Researcher: A glycine, with no side chain at all, sits among glutamines and leucines on a helix of our target, the Shewanella flagellar chaperone FliT. Our binder is a nanobody, numbered straight along its chain and not by an antibody scheme.

Target: MHHSQINTQNVVSTLDSLNEQMNEIIRQVTTLSIDNENIDFLVLKLQEFVGQRQLLLEALVADEQFVDRDYLQLQFSLTQACTEKANVFLLDRQALLHAGSNSQRHINVYKSIDANR

Starting nanobody: EVQLVESGGGLVQAGGSLRLSCAASGRTLSSYAIGWFRQAPGKERTFVARIIIIVDATYYADSVKGRFTISRDNAKNTVYLQMNSLKPEDTAIYYCAARHYDFFFRSKTYWGQGTQVTVSS

Co-folded model of the target and the binder:
Amino acid sequence: MHHSQINTQNVVSTLDSLNEQMNEIIRQVTTLSIDNENIDFLVLKLQEFVGQRQLLLEALVADEQFVDRDYLQLQFSLTQACTEKANVFLLDRQALLHAGSNSQRHINVYKSIDANR
Amino acid sequence: EVQLVESGGGLVQAGGSLRLSCAASGRTLSSYAIGWFRQAPGKERTFVARIIIIVDATYYADSVKGRFTISRDNAKNTVYLQMNSLKPEDTAIYYCAARHYDFFFRSKTYWGQGTQVTVSS
């Protein structure tokens, strides 16, 4: 049995901060040109935030004193929605950069991101 | 990718202390859970301690709670395991592990080479 040492308030506030930062990245990605150099950095940051959120959610689940299951389910749903949008964008950007001249994929990525609002 | 190198193992008498180090290279540890595992001869690898770097959350196996302390030094990109009040049953190869989740919720674990700790009576 694992004994955890966790400040639940710090974990929740960190999760909320990550949510805000991820939302801002999603907004920036949807407004930049698909070939903008900053997009790769933003996607890497988004991937980092998703990973950090997952570790924190694991910590809350393992904490016997944390009983707000609805909060946990909400956080998991937010992670899934965010990563689904970013995954579609990332795969289509990779395919676009590899293909060189396939501008139709460029358009489809933006349509996919908008469809998930 | 992250690479991990353990150090600090050795022979120590029961009741003594050792500090293990796990130096990471390739990536900073902020997105990782870093842990220590140990494997005694003929036994399976078991959990010892873990730290989630971004929030300094620490976890310990019941068998080491109160005797072992996991900590970090961000400037050196290193995690430590301070082992006090050592017992012969703490004898094992100690492995450092770094775990993270990718974008698709798949976990990936990177292991160090291990360092031997031997506690004599």

How do they meet?

Modeller: All the structures and binding effects here are computed, not measured, and may be mistaken. That glycine is target G51. Around it, the binder's CDR1 hydrogen-bonds to Q52, CDR2 rests against T14, Q52 and L56, and CDR3 spreads from L46 to E58 and across to T79 and T83.

Researcher: What happens with Y101→I in the binder's CDR3? The tyrosine lies against target Q54, L55 and E58, and hydrogen-bonds to E58.

Modeller: The modelled interaction gets much weaker, with no reliable placement of the binder. Isoleucine loses the ring and hydroxyl and branches right beside the backbone, and any of these could matter.

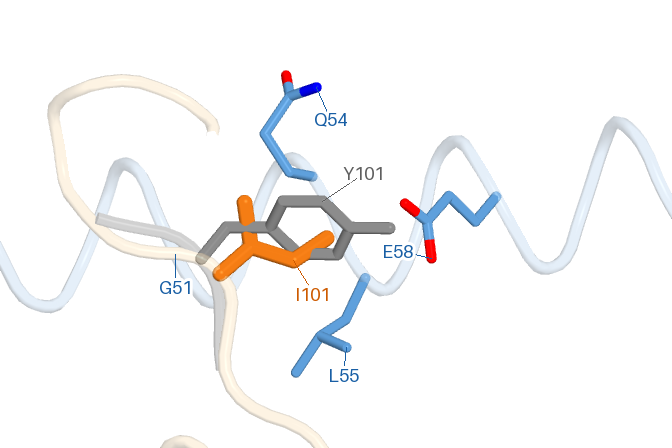
Y101→I near target G51, Q54, L55 and E58, with the old side chain gray, the new one orange and target residues blue. In every panel, a dashed line is a polar contact in that particular model; the text counts only contacts that most of the models share.

Researcher: Take S30→D, I54→F, Y101→W and F104→L together. Binder S30 grazes target E48 and Q52, I54 sits against T14, Q52 and L56, Y101 covers Q54, L55 and E58, and F104 brushes N87.

Modeller: The predicted effect is negative, and the pose becomes uncertain. Larger rings at 54 and 101 might crowd the interface, or aspartate might repel E48, but the swaps can't be judged separately.

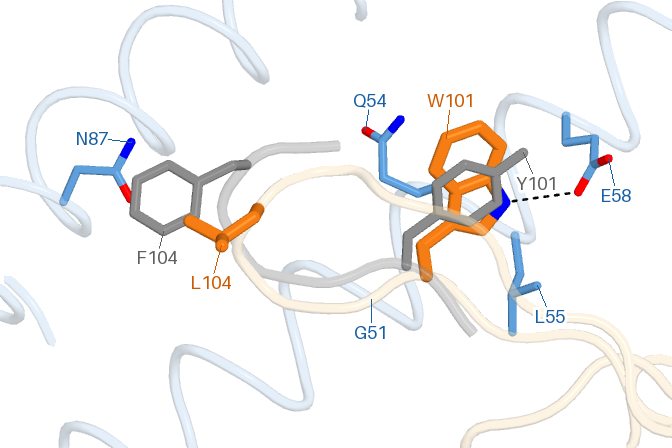
Y101→W and F104→L with target G51, Q54, L55, E58 and N87.

Researcher: And Y101→L alone, replacing that same tyrosine over target Q54, L55 and E58?

Modeller: It is predicted to be tolerated, about level with the start, which we keep. Leucine touches the same residues without the hydrogen bond. The pose shifts: binder S30, S31 and V55 gain contacts, while F103 loses L46, Q47 and A86. So the ring seems dispensable, and isoleucine's trouble may be its shape.

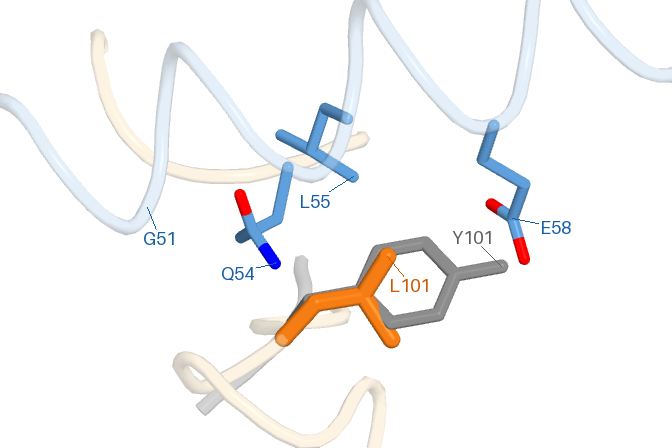
Y101→L beside target G51, Q54, L55 and E58.

Researcher: What about F105→L in CDR3, where the phenylalanine leans on target Q54 and T79?

Modeller: The modelled interaction gets stronger, and this variant becomes the best design so far. Leucine keeps Q54 and lets go of T79. A lost contact doesn't explain a gain, though a smaller hydrophobic side chain may settle more easily between the helices.

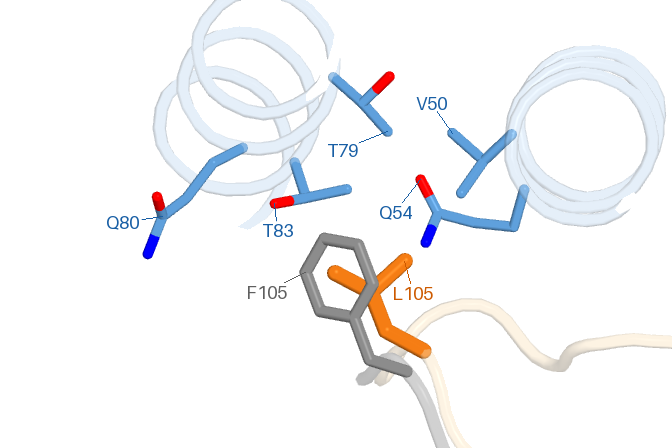
F105→L among target V50, Q54, T79, Q80 and T83.

Researcher: In CDR2, binder A57 only skims target Q5 and I6. What does A57→V do?

Modeller: It is predicted to be harmless but no help, so alanine stays. Valine nestles against I6, a hydrophobic contact that apparently adds little.

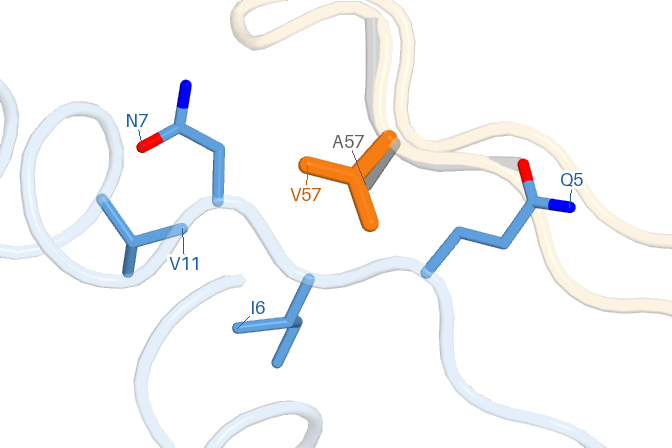
A57→V near target Q5, I6, N7 and V11.

Researcher: Consider Y32→L, A57→P, Y101→K and L105→I. Binder Y32 grazes target L55, A57 skims Q5 and I6, Y101 now rests on Q54 and L55, and L105 meets Q54.

Modeller: The set is predicted to be severely damaging, and no dependable complex emerges. Lysine puts a charge over L55 and proline restricts the CDR2 backbone, but both are only suspects.

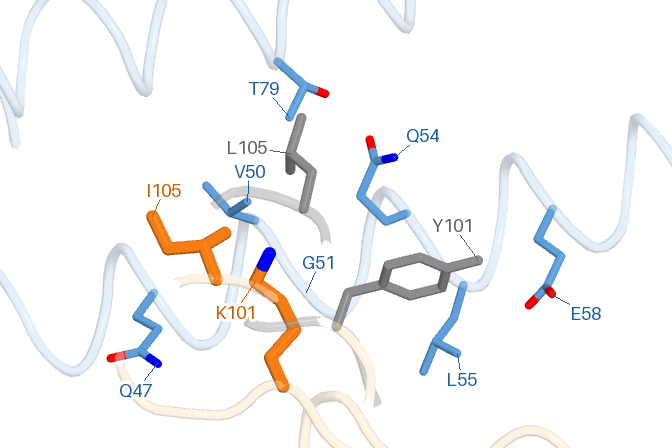
Y101→K and L105→I laid onto the earlier design's pose, near target V50, Q54, L55, E58 and T79.

Researcher: Binder R99 in CDR3 forms a salt bridge with target E58. How does R99→Y fare?

Modeller: The modelled interaction is essentially unchanged, and the swap isn't kept. Tyrosine lies along L55 and E58 and hydrogen-bonds to E58. Either that compensates for the salt bridge, or the bridge is worth little.

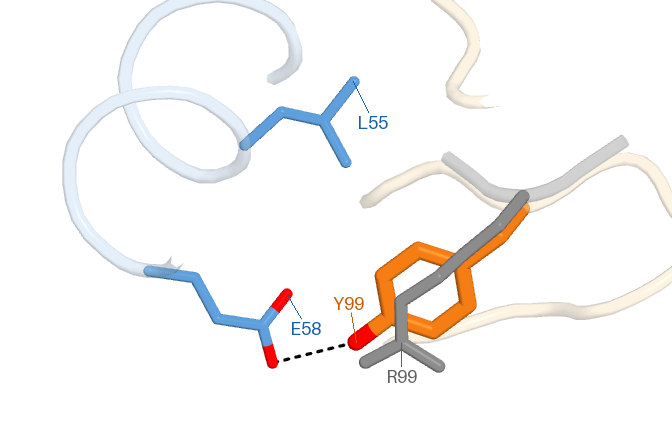
R99→Y with target L55 and E58.

Researcher: Suppose we combine S30→K, Y101→N, D102→Y and L105→F. Binder S30 now hydrogen-bonds to target E48 and, through the backbone, Q52. Y101 covers Q54 and L55, D102 brushes V50, and L105 touches Q54.

Modeller: That is strongly disfavored by the calculation, which finds no trustworthy pose. It undoes the helpful swap at 105 and leaves a small polar residue over L55, though the other swaps could contribute too.

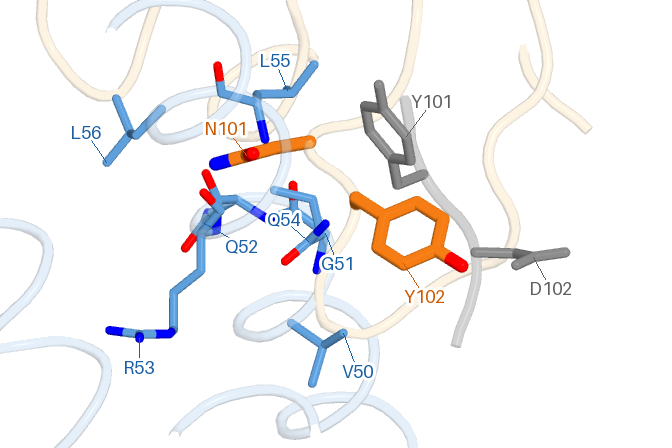
Y101→N and D102→Y laid onto the earlier design's pose, along target V50 to L56.

Researcher: What of Y101→T by itself, again where the ring covers target Q54 and L55?

Modeller: The predicted effect is strongly negative, with no settled binding position. Threonine, like isoleucine, branches at its first side-chain carbon, whereas tyrosine and leucine branch farther out. I infer that this spot needs a slim stem with nonpolar bulk beyond it.

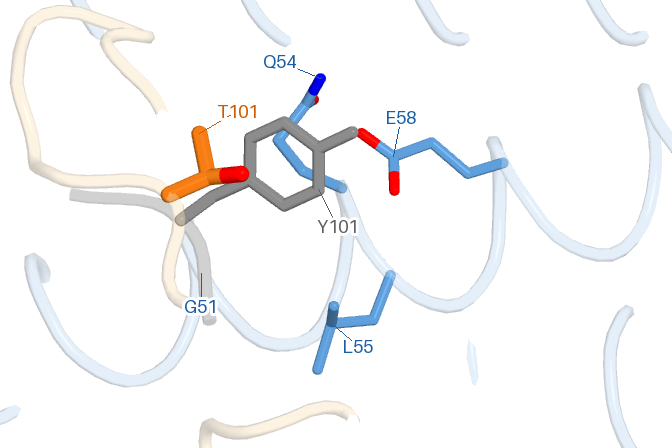
Y101→T beside target G51, Q54, L55 and E58.

Researcher: R99→E reverses the charge on the binder residue that pairs with target E58. What comes of it?

Modeller: It is predicted to be advantageous, and joins L105 in the best design so far. The salt bridge disappears, and the glutamate only grazes L55. The contacts don't account for the gain, but together with the tyrosine result it suggests the bridge isn't needed.

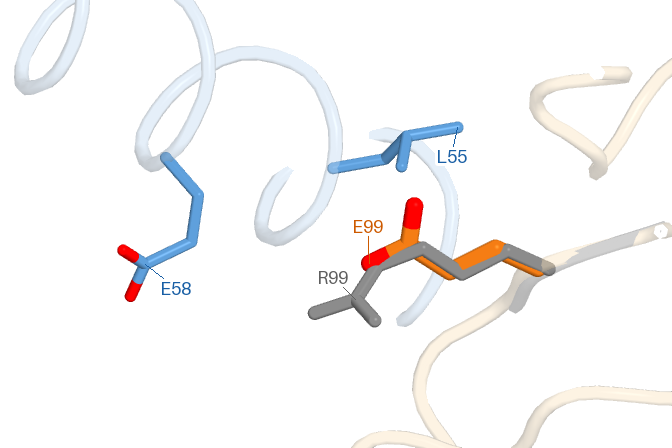
R99→E with target L55 and E58.

Researcher: Binder S107 in CDR3 has no lasting contact with the target. What about S107→K?

Modeller: The predicted effect is neutral, so serine remains. The lysine and binder R50 both gain salt bridges to target E58, and Y101 trades its packing against E58 for a hydrogen bond. Perhaps pairing with E58 barely repays the cost of displacing water from the charges.

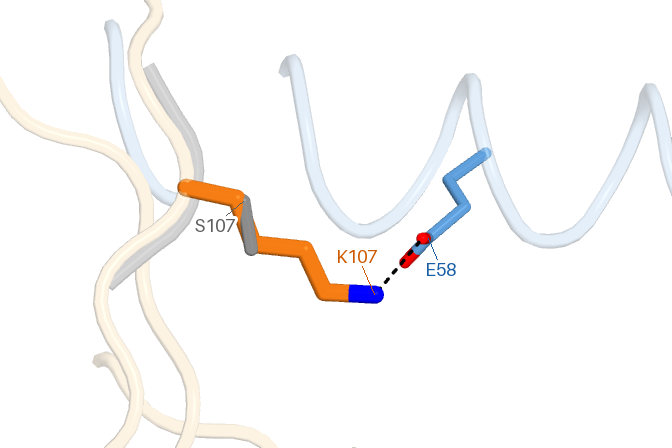
S107→K and target E58.

Researcher: Now V55→I, F103→Y, F104→L and L105→Q. Binder V55 sits against target V11, T14 and L56, while F103 spans L46, Q47, V50, T83 and A86. F104 brushes N87, and L105 meets Q54.

Modeller: The modelled interaction gets weaker. I55 exchanges V11 for N10, with a backbone hydrogen bond, and L104 grazes T83. Y103 keeps Q47 and makes a backbone hydrogen bond to T83, but leaves L46, V50 and A86. Q105 hydrogen-bonds to Q54 and T83 and reaches T79. The new polar bonds may not make up for lost hydrophobic contact, though no single swap can be blamed.

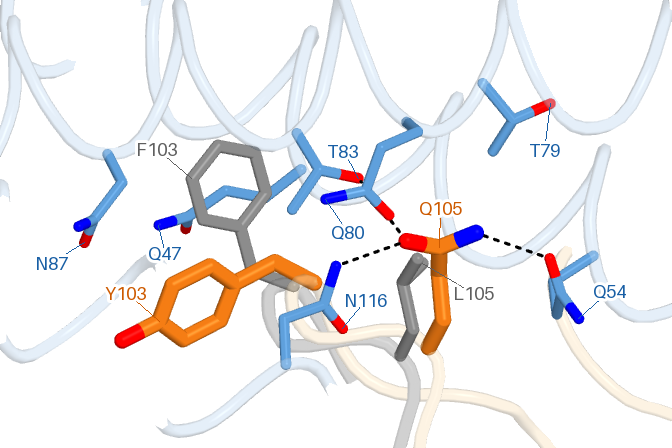
F103→Y and L105→Q near target Q47, Q54, T79, T83 and N87.

Researcher: In CDR1, binder A33 makes only glancing contact with target L55. How does A33→V do?

Modeller: It is predicted to be very harmful, and the binder no longer docks convincingly. There may be no room for the extra methyl groups, either against L55 or among the binder's own loops.

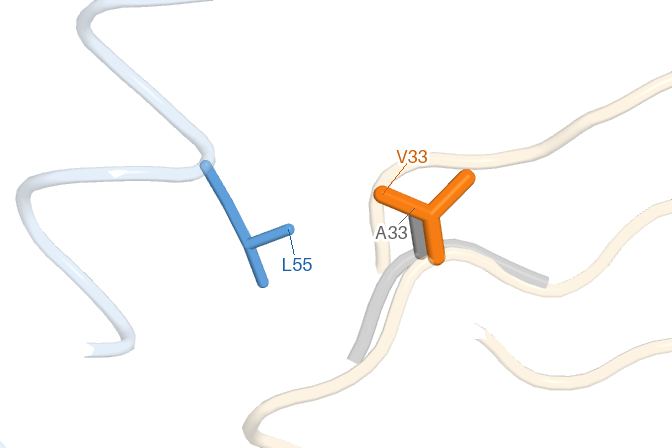
A33→V next to target L55.

Researcher: Binder T58 in CDR2 shares a backbone-to-backbone hydrogen bond with target Q5. What does T58→G give?

Modeller: The calculation disfavors it. The bond fades to a faint contact, binder K65 loses target H3, and F103 loses V50. Glycine still has the backbone groups, but its flexibility probably loosens the strand pairing that threonine supports.

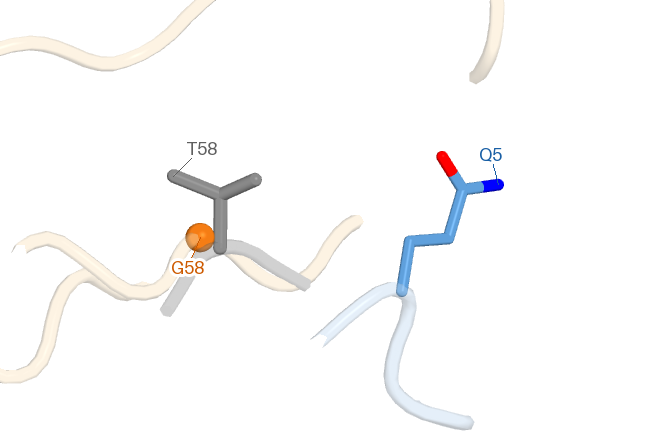
T58→G beside target Q5.

Researcher: Within CDR3, take H100→T, F103→L, F104→L and R106→E. H100 and R106 have no persistent target contact, F103 spans target L46, Q47, V50, T83 and A86, and F104 brushes N87.

Modeller: The combination is predicted to be helpful, and all four swaps enter the best design so far. L103 holds L46, Q47 and V50 and adds a backbone hydrogen bond to N87. T100 grazes G51, L104 still brushes N87, and E106 stays clear. Elsewhere, binder S31 settles against E48 and Q52 and framework F47 reaches M1, while K65 loses H3. Smaller side chains may let the loop seat better, but the credit belongs to the group.

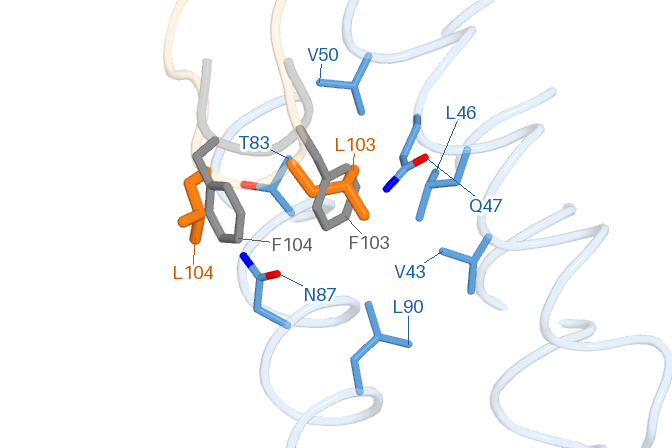
F103→L and F104→L among target L46, Q47, V50, T83, N87 and L90.

Researcher: What about Y32→F, V55→L, D102→E and L104→V? Binder V55 rests on target V11, T14 and L56, while Y32, D102 and L104 lightly touch L55, V50 and N87 respectively.

Modeller: Here the modelled interaction gets far weaker. F32 and V104 keep their light contacts, and E102 hydrogen-bonds to Q47. The new leucine at binder 55 retains only L56, and binder I54 loses L18, S31 its packing on Q52, and F47 its hold on M1. A poorer fit of CDR2 in its hydrophobic patch is plausible, but not isolated.

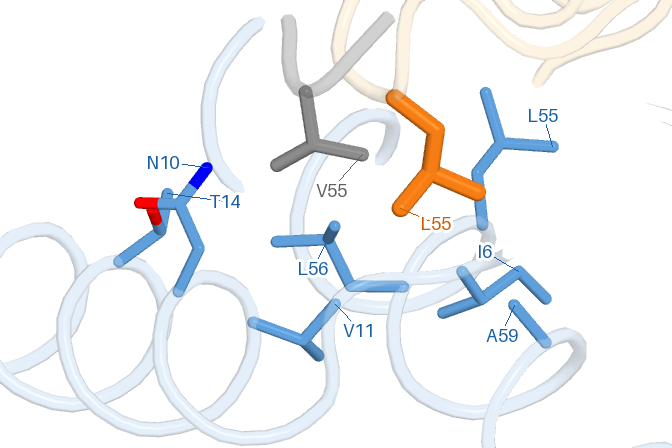
V55→L near target N10, V11, T14, L55 and L56.

Researcher: Take I54→V, Y59→L, T100→P and Y101→H. Binder I54 contacts target T14, L18, Q52 and L56, Y59 lies against M1 and H3, and T100 grazes G51. Y101 covers Q54 and L55 and hydrogen-bonds to E58.

Modeller: The predicted effect is heavily negative, leaving no credible arrangement of the pair. Three contacting side chains shrink and proline constrains CDR3, so several causes are possible.

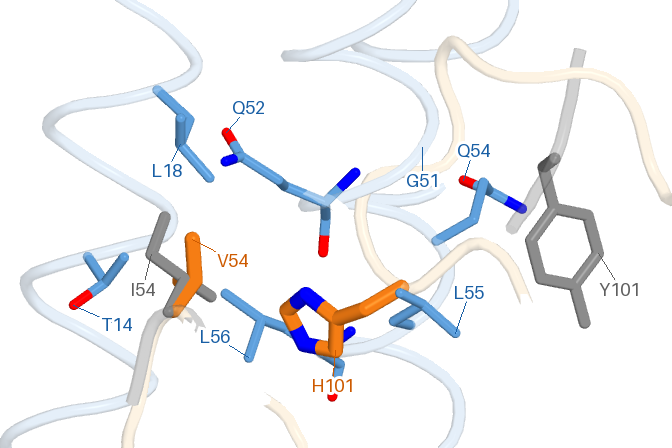
Y101→H and I54→V laid onto the earlier design's pose, near target T14, L18, Q52, Q54, L55 and L56.

Researcher: And L29→I in CDR1, where the binder's leucine makes no regular contact with the target?

Modeller: The calculation shows no real preference, so leucine stays. Isoleucine also keeps away from the target, although binder R27 picks up target L44. A similar side chain outside the interface probably changes little.

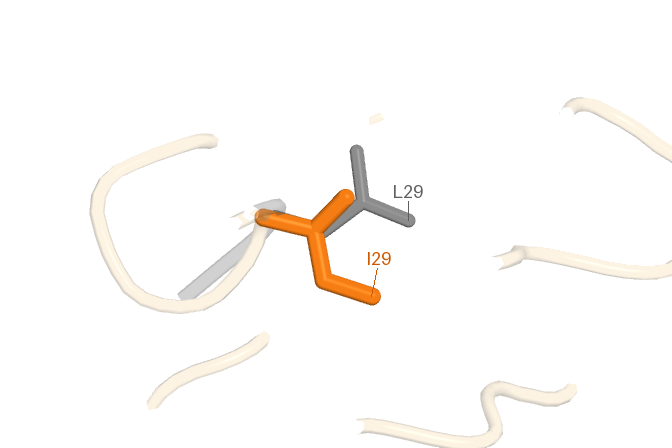
L29→I, with no target residue close enough to draw.

Researcher: Which design comes out best overall?

Modeller: The one carrying R99→E, H100→T, F103→L, F104→L, F105→L and R106→E, all in CDR3. Its modelled interaction is much stronger than the start's, and its interface is predicted with confidence.

Final nanobody: EVQLVESGGGLVQAGGSLRLSCAASGRTLSSYAIGWFRQAPGKERTFVARIIIIVDATYYADSVKGRFTISRDNAKNTVYLQMNSLKPEDTAIYYCAAETYDLLLESKTYWGQGTQVTVSS

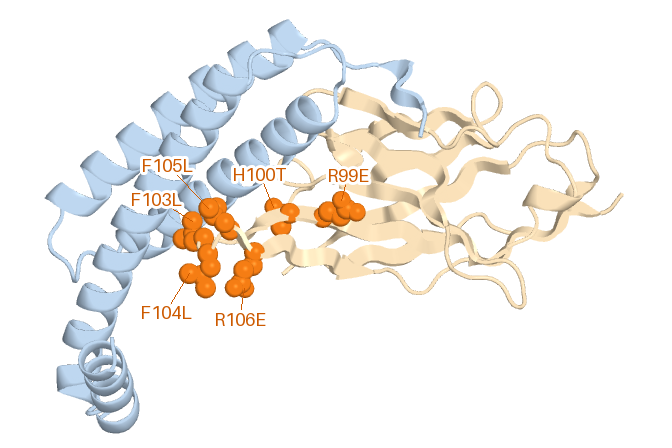
The whole final complex, with the target pale blue, the binder pale orange and side chains that differ from the start as orange spheres.

Researcher: So what does this target want from a binder?

Modeller: The predictions favor well-fitted hydrophobic side chains along its helices. Binder 101 needs to cover target Q54 and L55, with tyrosine or leucine. Leucine at 105 is favored over phenylalanine beside Q54. Leucine at 103 suits L46, Q47 and V50, though it is only seen alongside other swaps. Binder I54 and V55 cover the patch of V11, T14, L18 and L56, and serines 30 and 31 meet E48 and Q52. Binder T58 and Y60 pair backbone to backbone with the target's N-terminal strand, at S4 and H2 in the final model.

The predictions argue against isoleucine or threonine at 101, valine in place of the small A33, and glycine at 58. They also give no reward for salt bridges to E58, and of the residues tried at binder 99 they favor glutamate, which makes none.